Mutating a minibinder against an archaeal metallopeptidase domain

The target, a metallopeptidase domain-containing protein from a Candidatus Bathyarchaeota archaeon: MKEIDIVECRRIFRKVKHTVKRIAGIERPSLTLAIQKLPPHIEAYHPVGTHYVVINRDLLSRIFSMTDSRETIESYLFPLLLHEYLHSFGFDENYTYHLTIEICSRVFGEDSLATHIAKYGVSSVIGRVESEENGRRSSVEVIGDLDLDNQSYIA

The starting binder, 63 residues long: MRRRFARGTLEELRRRLPRPFRRAERLRRAGRSPEEIREAFERLAGPDVTHDEYAVFMAWLMQ

Structure prediction before any mutation:
Amino acid sequence: MKEIDIVECRRIFRKVKHTVKRIAGIERPSLTLAIQKLPPHIEAYHPVGTHYVVINRDLLSRIFSMTDSRETIESYLFPLLLHEYLHSFGFDENYTYHLTIEICSRVFGEDSLATHIAKYGVSSVIGRVESEENGRRSSVEVIGDLDLDNQSYIA
Amino acid sequence: MRRRFARGTLEELRRRLPRPFRRAERLRRAGRSPEEIREAFERLAGPDVTHDEYAVFMAWLMQ
């Protein structure tokens, strides 16, 4: 069983931030990743007014268990993280959707896996993630730049 | 349009998912843990909660 590679998640999120700064001229460098068990239909989210982008734990586990390819992992995660990062600027769902596709198209190509996922969601490629209850967990894992974010627990 | 910068509001959440949200509000007033409140909301809302609505709910819960 392959564990979630926190370092790789962090690297991809930094690439998202850098890309948005380069293409759109905006940034929120203090945003931090968190991992949480979520309903199966919620892949990730950004709680408005906070500094978190939260990723579905079962989805991450599946992605890292399915492939060792860093390019493939990046293709799954980049559009997902980009979508939520764009929401952190206050953009609504329609604007975020189209801008995510545009950026992925510029970075990876119009026909790339990342751009496909931006259009149709990660579940279009790997199916809906189902989780089995292993017991209740009250903790959330926070992943971030240690120099910027040593963050507290999220519910 | 100006609305392209908005994600939704607590008022919209209350209107669309009144029972799940009111239950969450009651549990918070009763001092229940954020995890208990989140689980109760998720159970009542089920698959009907949208991505935007979940983000609004969690922002409220984390206040």

The site takes in the target's loop-rich stretch from Gln36 to Tyr52, helix residues His83, Glu84 and His87, and parts of the C-terminal region. The binder meets it with helices 3 and 4, the loop between them and an N-terminal loop. All structures and binding effects here are computed predictions, not measurements. Each design mutates the working design, meaning the best binder so far.

The first mutation is A59D, in helix 4, where alanine rests against target Pro47 and Val48. Predicted binding is much weaker, and no reliable complex emerges. Those nonpolar neighbours probably offer too little room for aspartate and nothing to offset its charge.

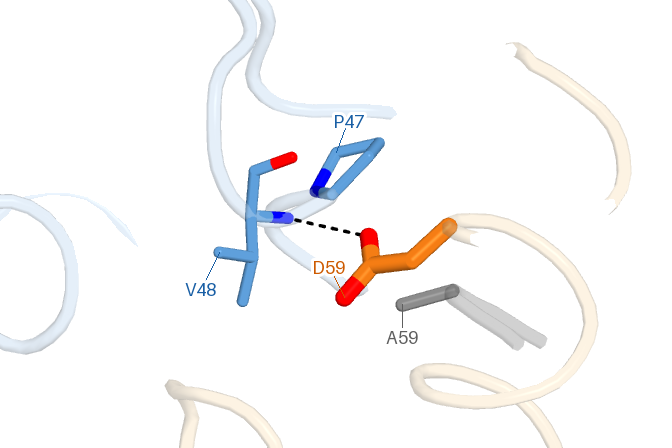
A59D beside target Pro47 and Val48, with the old side chain gray, the new one orange and target residues blue. Dashes in these pictures mark polar contacts in a single prediction; only those that persist from model to model count as bonds in the text.

Next come R4A and Y54H. Binder Arg4 only grazes target Gly90, while Tyr54 lies against target Leu38, Pro39, Ile42 and Tyr45. The pair underperforms badly in silico, leaving the pose uncertain. A smaller, more polar ring may cover that hydrophobic patch poorly, though neither mutation is tested alone.

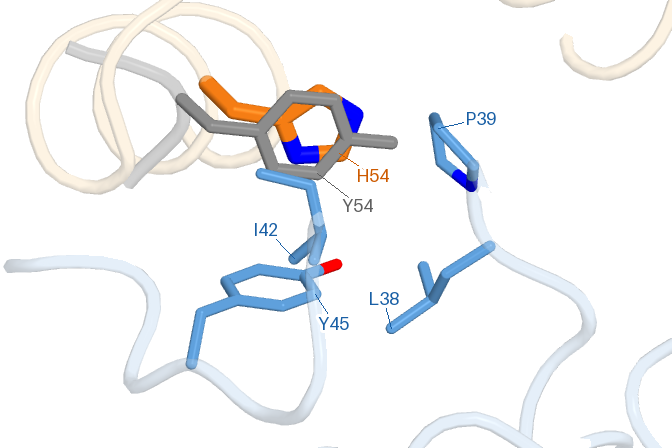
Y54H with target Leu38, Pro39, Ile42 and Tyr45.

R38W replaces a helix 3 arginine that hydrogen-bonds to the backbone of target Lys37 and Ala155 and also leans on Ala155. Modelled binding drops sharply, with no dependable placement. A rigid indole presumably cannot reproduce the hydrogen bonds of a long, flexible arginine.

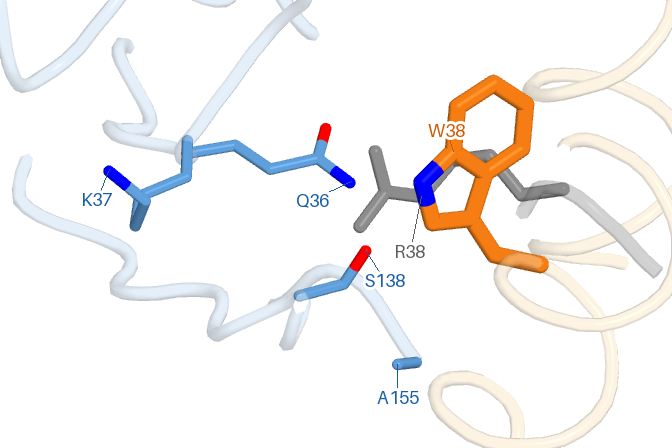
R38W near target Gln36, Lys37, Ser138 and Ala155.

H51T and M58F both alter helix 4. Binder His51 hydrogen-bonds to target Glu84 and the Ala44 backbone, and it contacts target Tyr45, as does binder Met58. Predicted binding is far weaker, and the arrangement is unresolved. Threonine may be too short for histidine's partners, or phenylalanine too rigid for methionine's place.

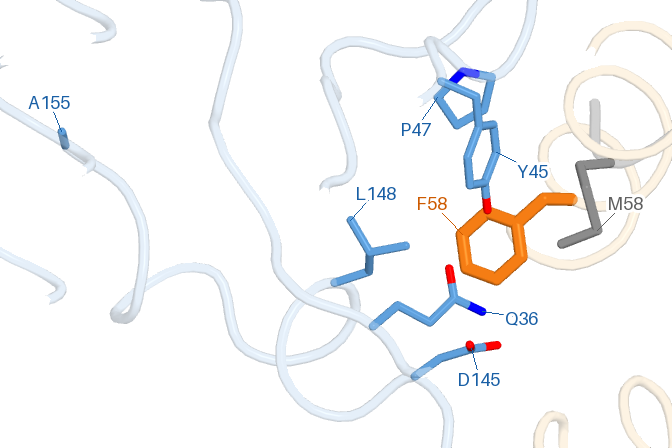
M58F with nearby target residues, including Tyr45 and Pro47.

R7M and R38H exchange two binder arginines, the loop residue lying against target His87 and the one bonded to the Lys37 and Ala155 backbone. This design underperforms in silico and yields no trustworthy pose. Histidine may lack the reach needed at 38, but the mutation at 7 could also contribute.

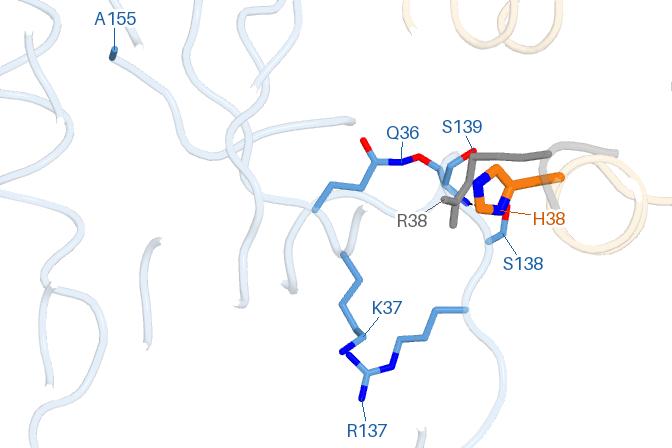
R38H near target Lys37, Ser138 and Ala155.

R7L and H51F put nonpolar groups in place of the arginine at target His87 and the histidine at target Ala44, Tyr45 and Glu84. The result is much weaker predicted binding, without a credible complex. Phenylalanine keeps a ring but cannot make histidine's hydrogen bonds, a plausible cause that is not separated from R7L.

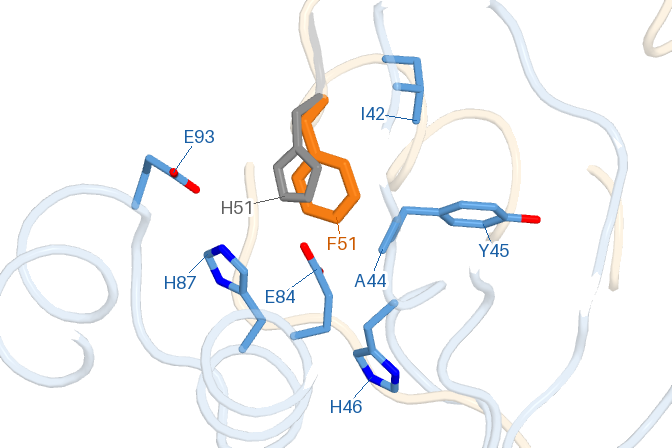
H51F laid onto the earlier design's pose, near target Ala44, Tyr45 and Glu84.

In E42Y with M58R, the outgoing glutamate touches target Pro39 and the methionine touches target Tyr45. The combination underperforms heavily in silico, and its binding geometry is unclear. Either a charge in methionine's largely nonpolar surroundings or an aromatic ring in helix 3 could be responsible.

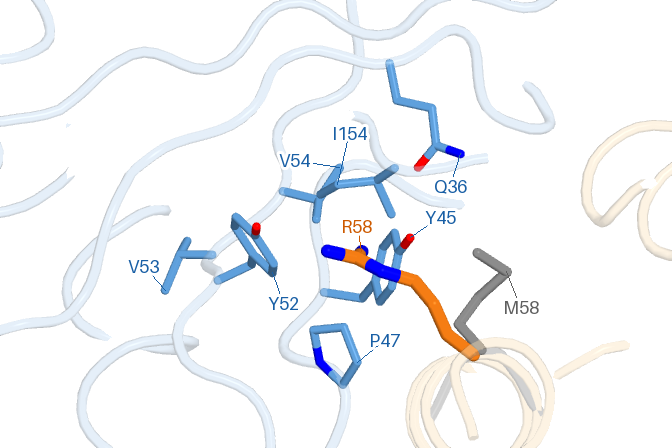
M58R laid onto the earlier design's pose, near target Tyr45, Pro47 and Ile154.

E35A trims a helix 3 glutamate that sits against target Ser138. Predicted binding is essentially unchanged, so the starting binder remains the working design. Alanine makes no lasting contact, suggesting that the original one contributes little.

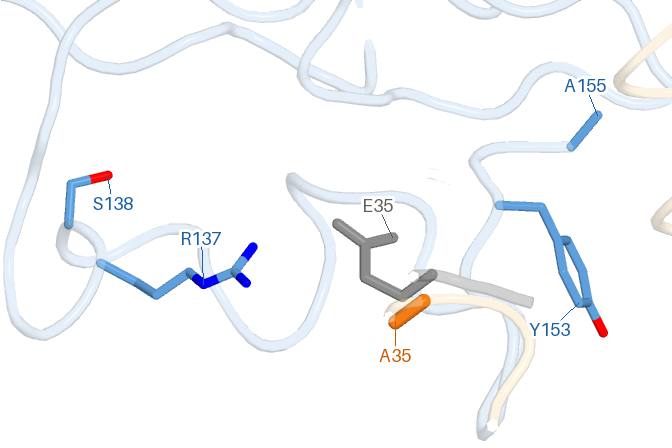
E35A near target Arg137, Ser138, Tyr153 and Ala155.

P47E changes a proline in the loop before helix 4 that just brushes target His41. It outperforms the starting binder in silico and becomes the working design. The glutamate settles against His41 and forms a salt bridge with target Arg128, so the gain likely comes from reaching a positive charge that proline leaves unused.

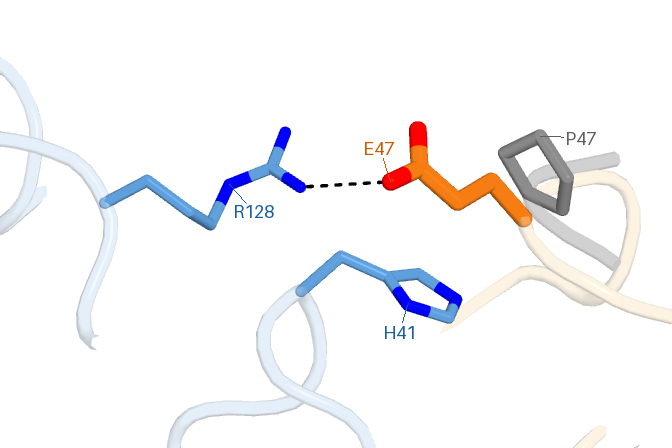
P47E with target His41 and Arg128.

M1Q and A59G follow. Binder Met1 has no persistent target contact, and Ala59 sits against target Pro47 and Val48. Predicted binding is much stronger, and both mutations join P47E in the working design. Gln1 also stays clear of the target, and Gly59 only skims alanine's former partners. Meanwhile, binder Ala55 trades its contact with target Tyr45 for a backbone-to-backbone hydrogen bond with Val48. Removing the methyl may let helix 4 sit closer, which would also fit the aspartate result, but M1Q's share is unknown.

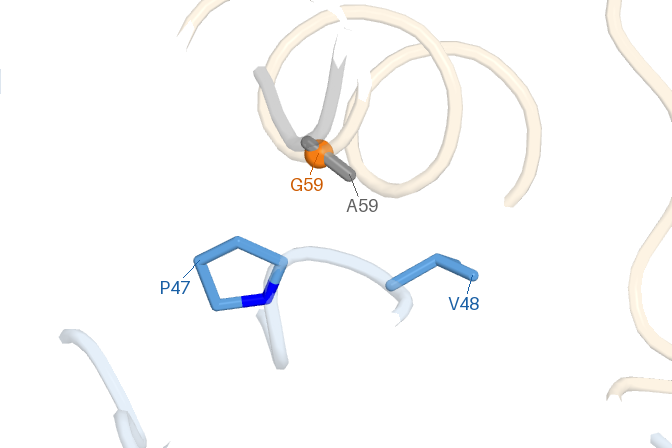
A59G beside target Pro47 and Val48.

R7G and R38E act on this updated interface. Binder Arg7 now contacts target Val48 and hydrogen-bonds to His87, while Arg38 lies on target Gln36 and bonds to the Lys37 backbone. Modelled binding is weaker. Gly7 makes no stable contact, Glu38 scarcely reaches target Ser138, and binder Met62 loses touch with target Tyr52. Glutamate cannot donate arginine's hydrogen bond, in keeping with the other results at 38, though both arginines are lost at once.

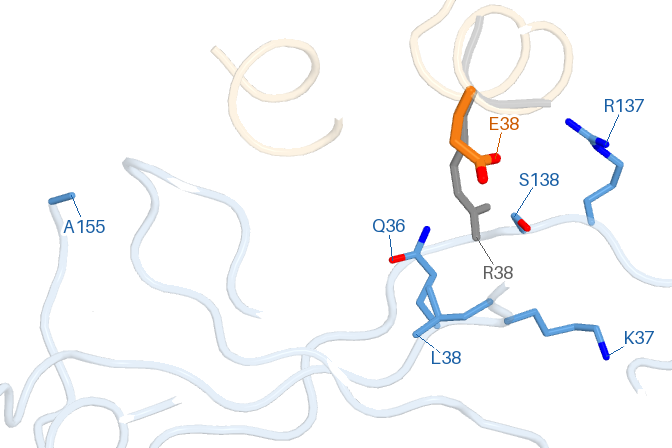
R38E near target Gln36, Lys37 and Ser138.

F5V shrinks a loop phenylalanine resting on target Gly90. The design holds level in silico and is not kept. Valine has no consistent contact, so the ring appears dispensable.

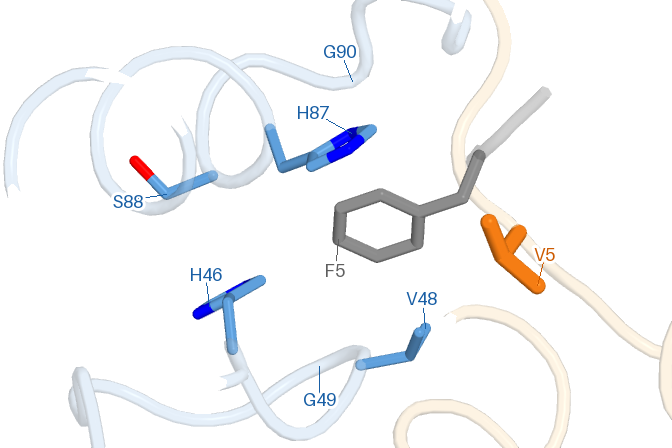
F5V near target His87, Ser88 and Gly90.

A55I enlarges the helix 4 residue whose backbone bonds to target Val48. Predicted binding falls steeply, and no convincing pose remains. A bulky, branched side chain probably prevents the two backbones from approaching closely.

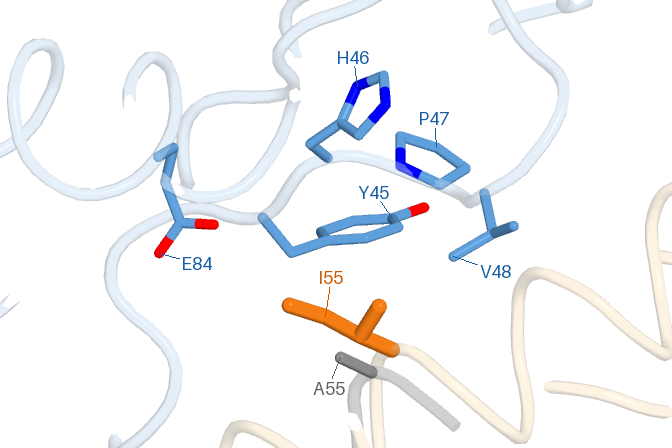
A55I with target Tyr45, His46, Pro47 and Val48.

R7G returns, this time with D52R. Binder Arg7 touches target Val48 and His87, and Asp52 sits near the similarly charged target Glu93. Predicted binding stays about the same, and neither mutation is adopted. Gly7 again has no lasting contact, while Arg52 lies against His87 and Glu93. Binder Ala55 regains target Tyr45, but His51 loses its bond to the target Ala44 backbone. Either Arg7 matters little or removing the charge repulsion compensates for its loss.

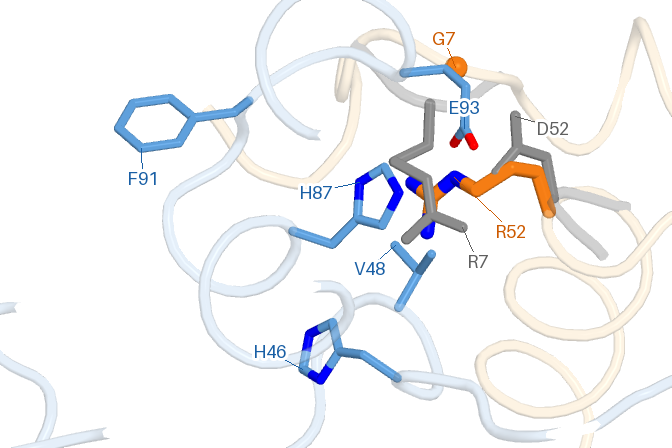
D52R and R7G near target Val48, His87 and Glu93.

F5W and E47Y replace the phenylalanine on target Gly90 and the glutamate that contacts target His41 and pairs with Arg128. The design ties with the working design in silico and is set aside. Trp5 contacts target Asp92, while the new tyrosine lies on target Pro40 and His41 and hydrogen-bonds to Arg128. Binder Arg38 loses its contact with target Gln36. Tyrosine's ring and hydroxyl may together stand in for the salt bridge.

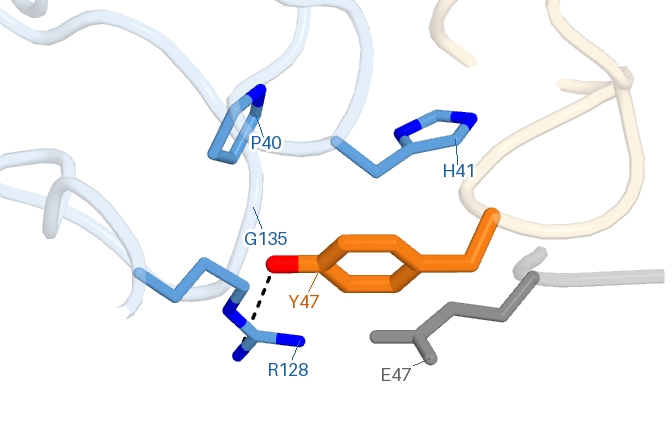
E47Y with target Pro40, His41 and Arg128.

A6N and E47Q alter a loop alanine that lightly touches target Gly90 and Asp92, along with the same salt-bridging glutamate. There is no clear change in predicted binding, and the working design stays. Asn6 is as marginal as alanine, and Gln47 only grazes target His41 and Arg128. The contacts do not explain why losing the salt bridge costs so little. The earlier gain may owe something to simply removing proline.

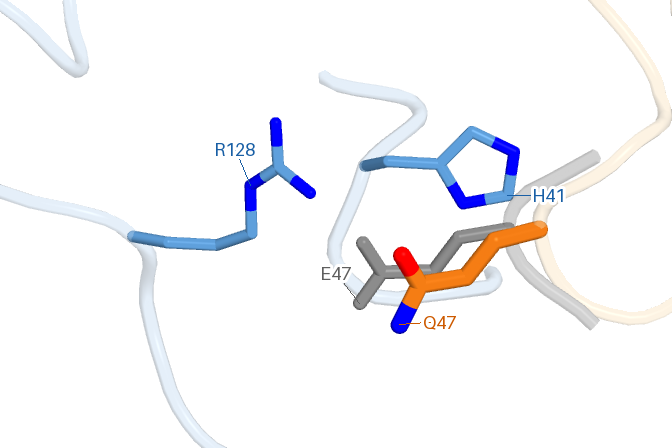
E47Q with target His41 and Arg128.

Y54W and A55W change neighbours in helix 4, the tyrosine on target Leu38, Pro39, Ile42 and Tyr45 and the alanine bonded to target Val48. This design underperforms by a wide margin in silico and cannot be placed reliably. Given the isoleucine result, crowding at 55 could be enough, so tryptophan at 54 cannot be judged separately.

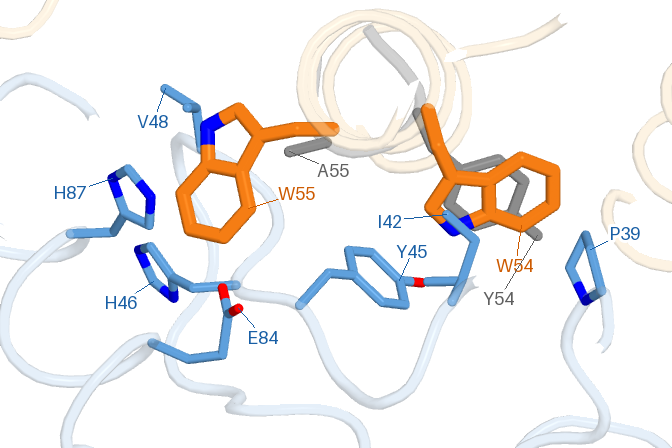
Y54W and A55W among target Pro39, Ile42, Tyr45 and Val48.

The best design overall carries M1Q, P47E and A59G, with a confidently modelled interface and much stronger predicted binding than the start: QRRRFARGTLEELRRRLPRPFRRAERLRRAGRSPEEIREAFERLAGEDVTHDEYAVFMGWLMQ

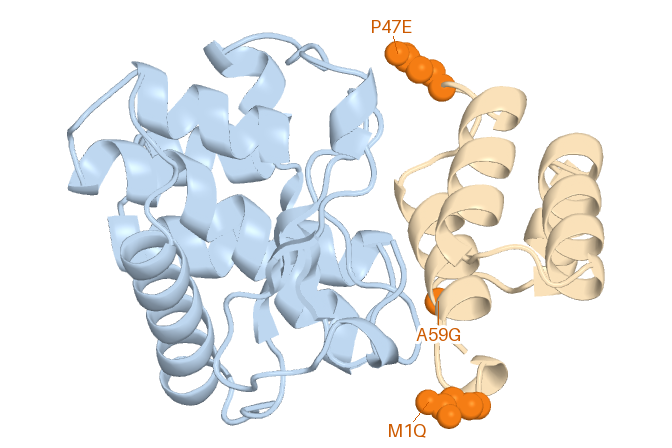
The final complex, with the target pale blue, the binder pale orange and side chains that differ from the start as orange spheres.

Against this target, the predictions favor a close-fitting helix 4 with small residues facing target Pro47 and Val48: alanine at binder position 55 and glycine at 59. Avoid bulk at 55 and aspartate at 59. They also favor arginine at 38, donating a hydrogen bond to the target Lys37 backbone, over tryptophan and probably over histidine or glutamate.

Binder His51 supplies polar bonds to target Ala44 and Glu84, while Tyr54 and Met58 cover the hydrophobic surface around target Tyr45. These are worth keeping, although they are only ever changed in pairs of mutations. Binder Met62 adds nonpolar contact around target Tyr52 and Ile154 but is never varied.

At binder position 47, facing target His41 and Arg128, the predictions prefer glutamate to proline, and designs with tyrosine or glutamine do about as well as glutamate. Positions 5, 6 and 35 appear tolerant. The modelled interface leaves freedom at its edges but little room for change where helix 4 meets the target loop.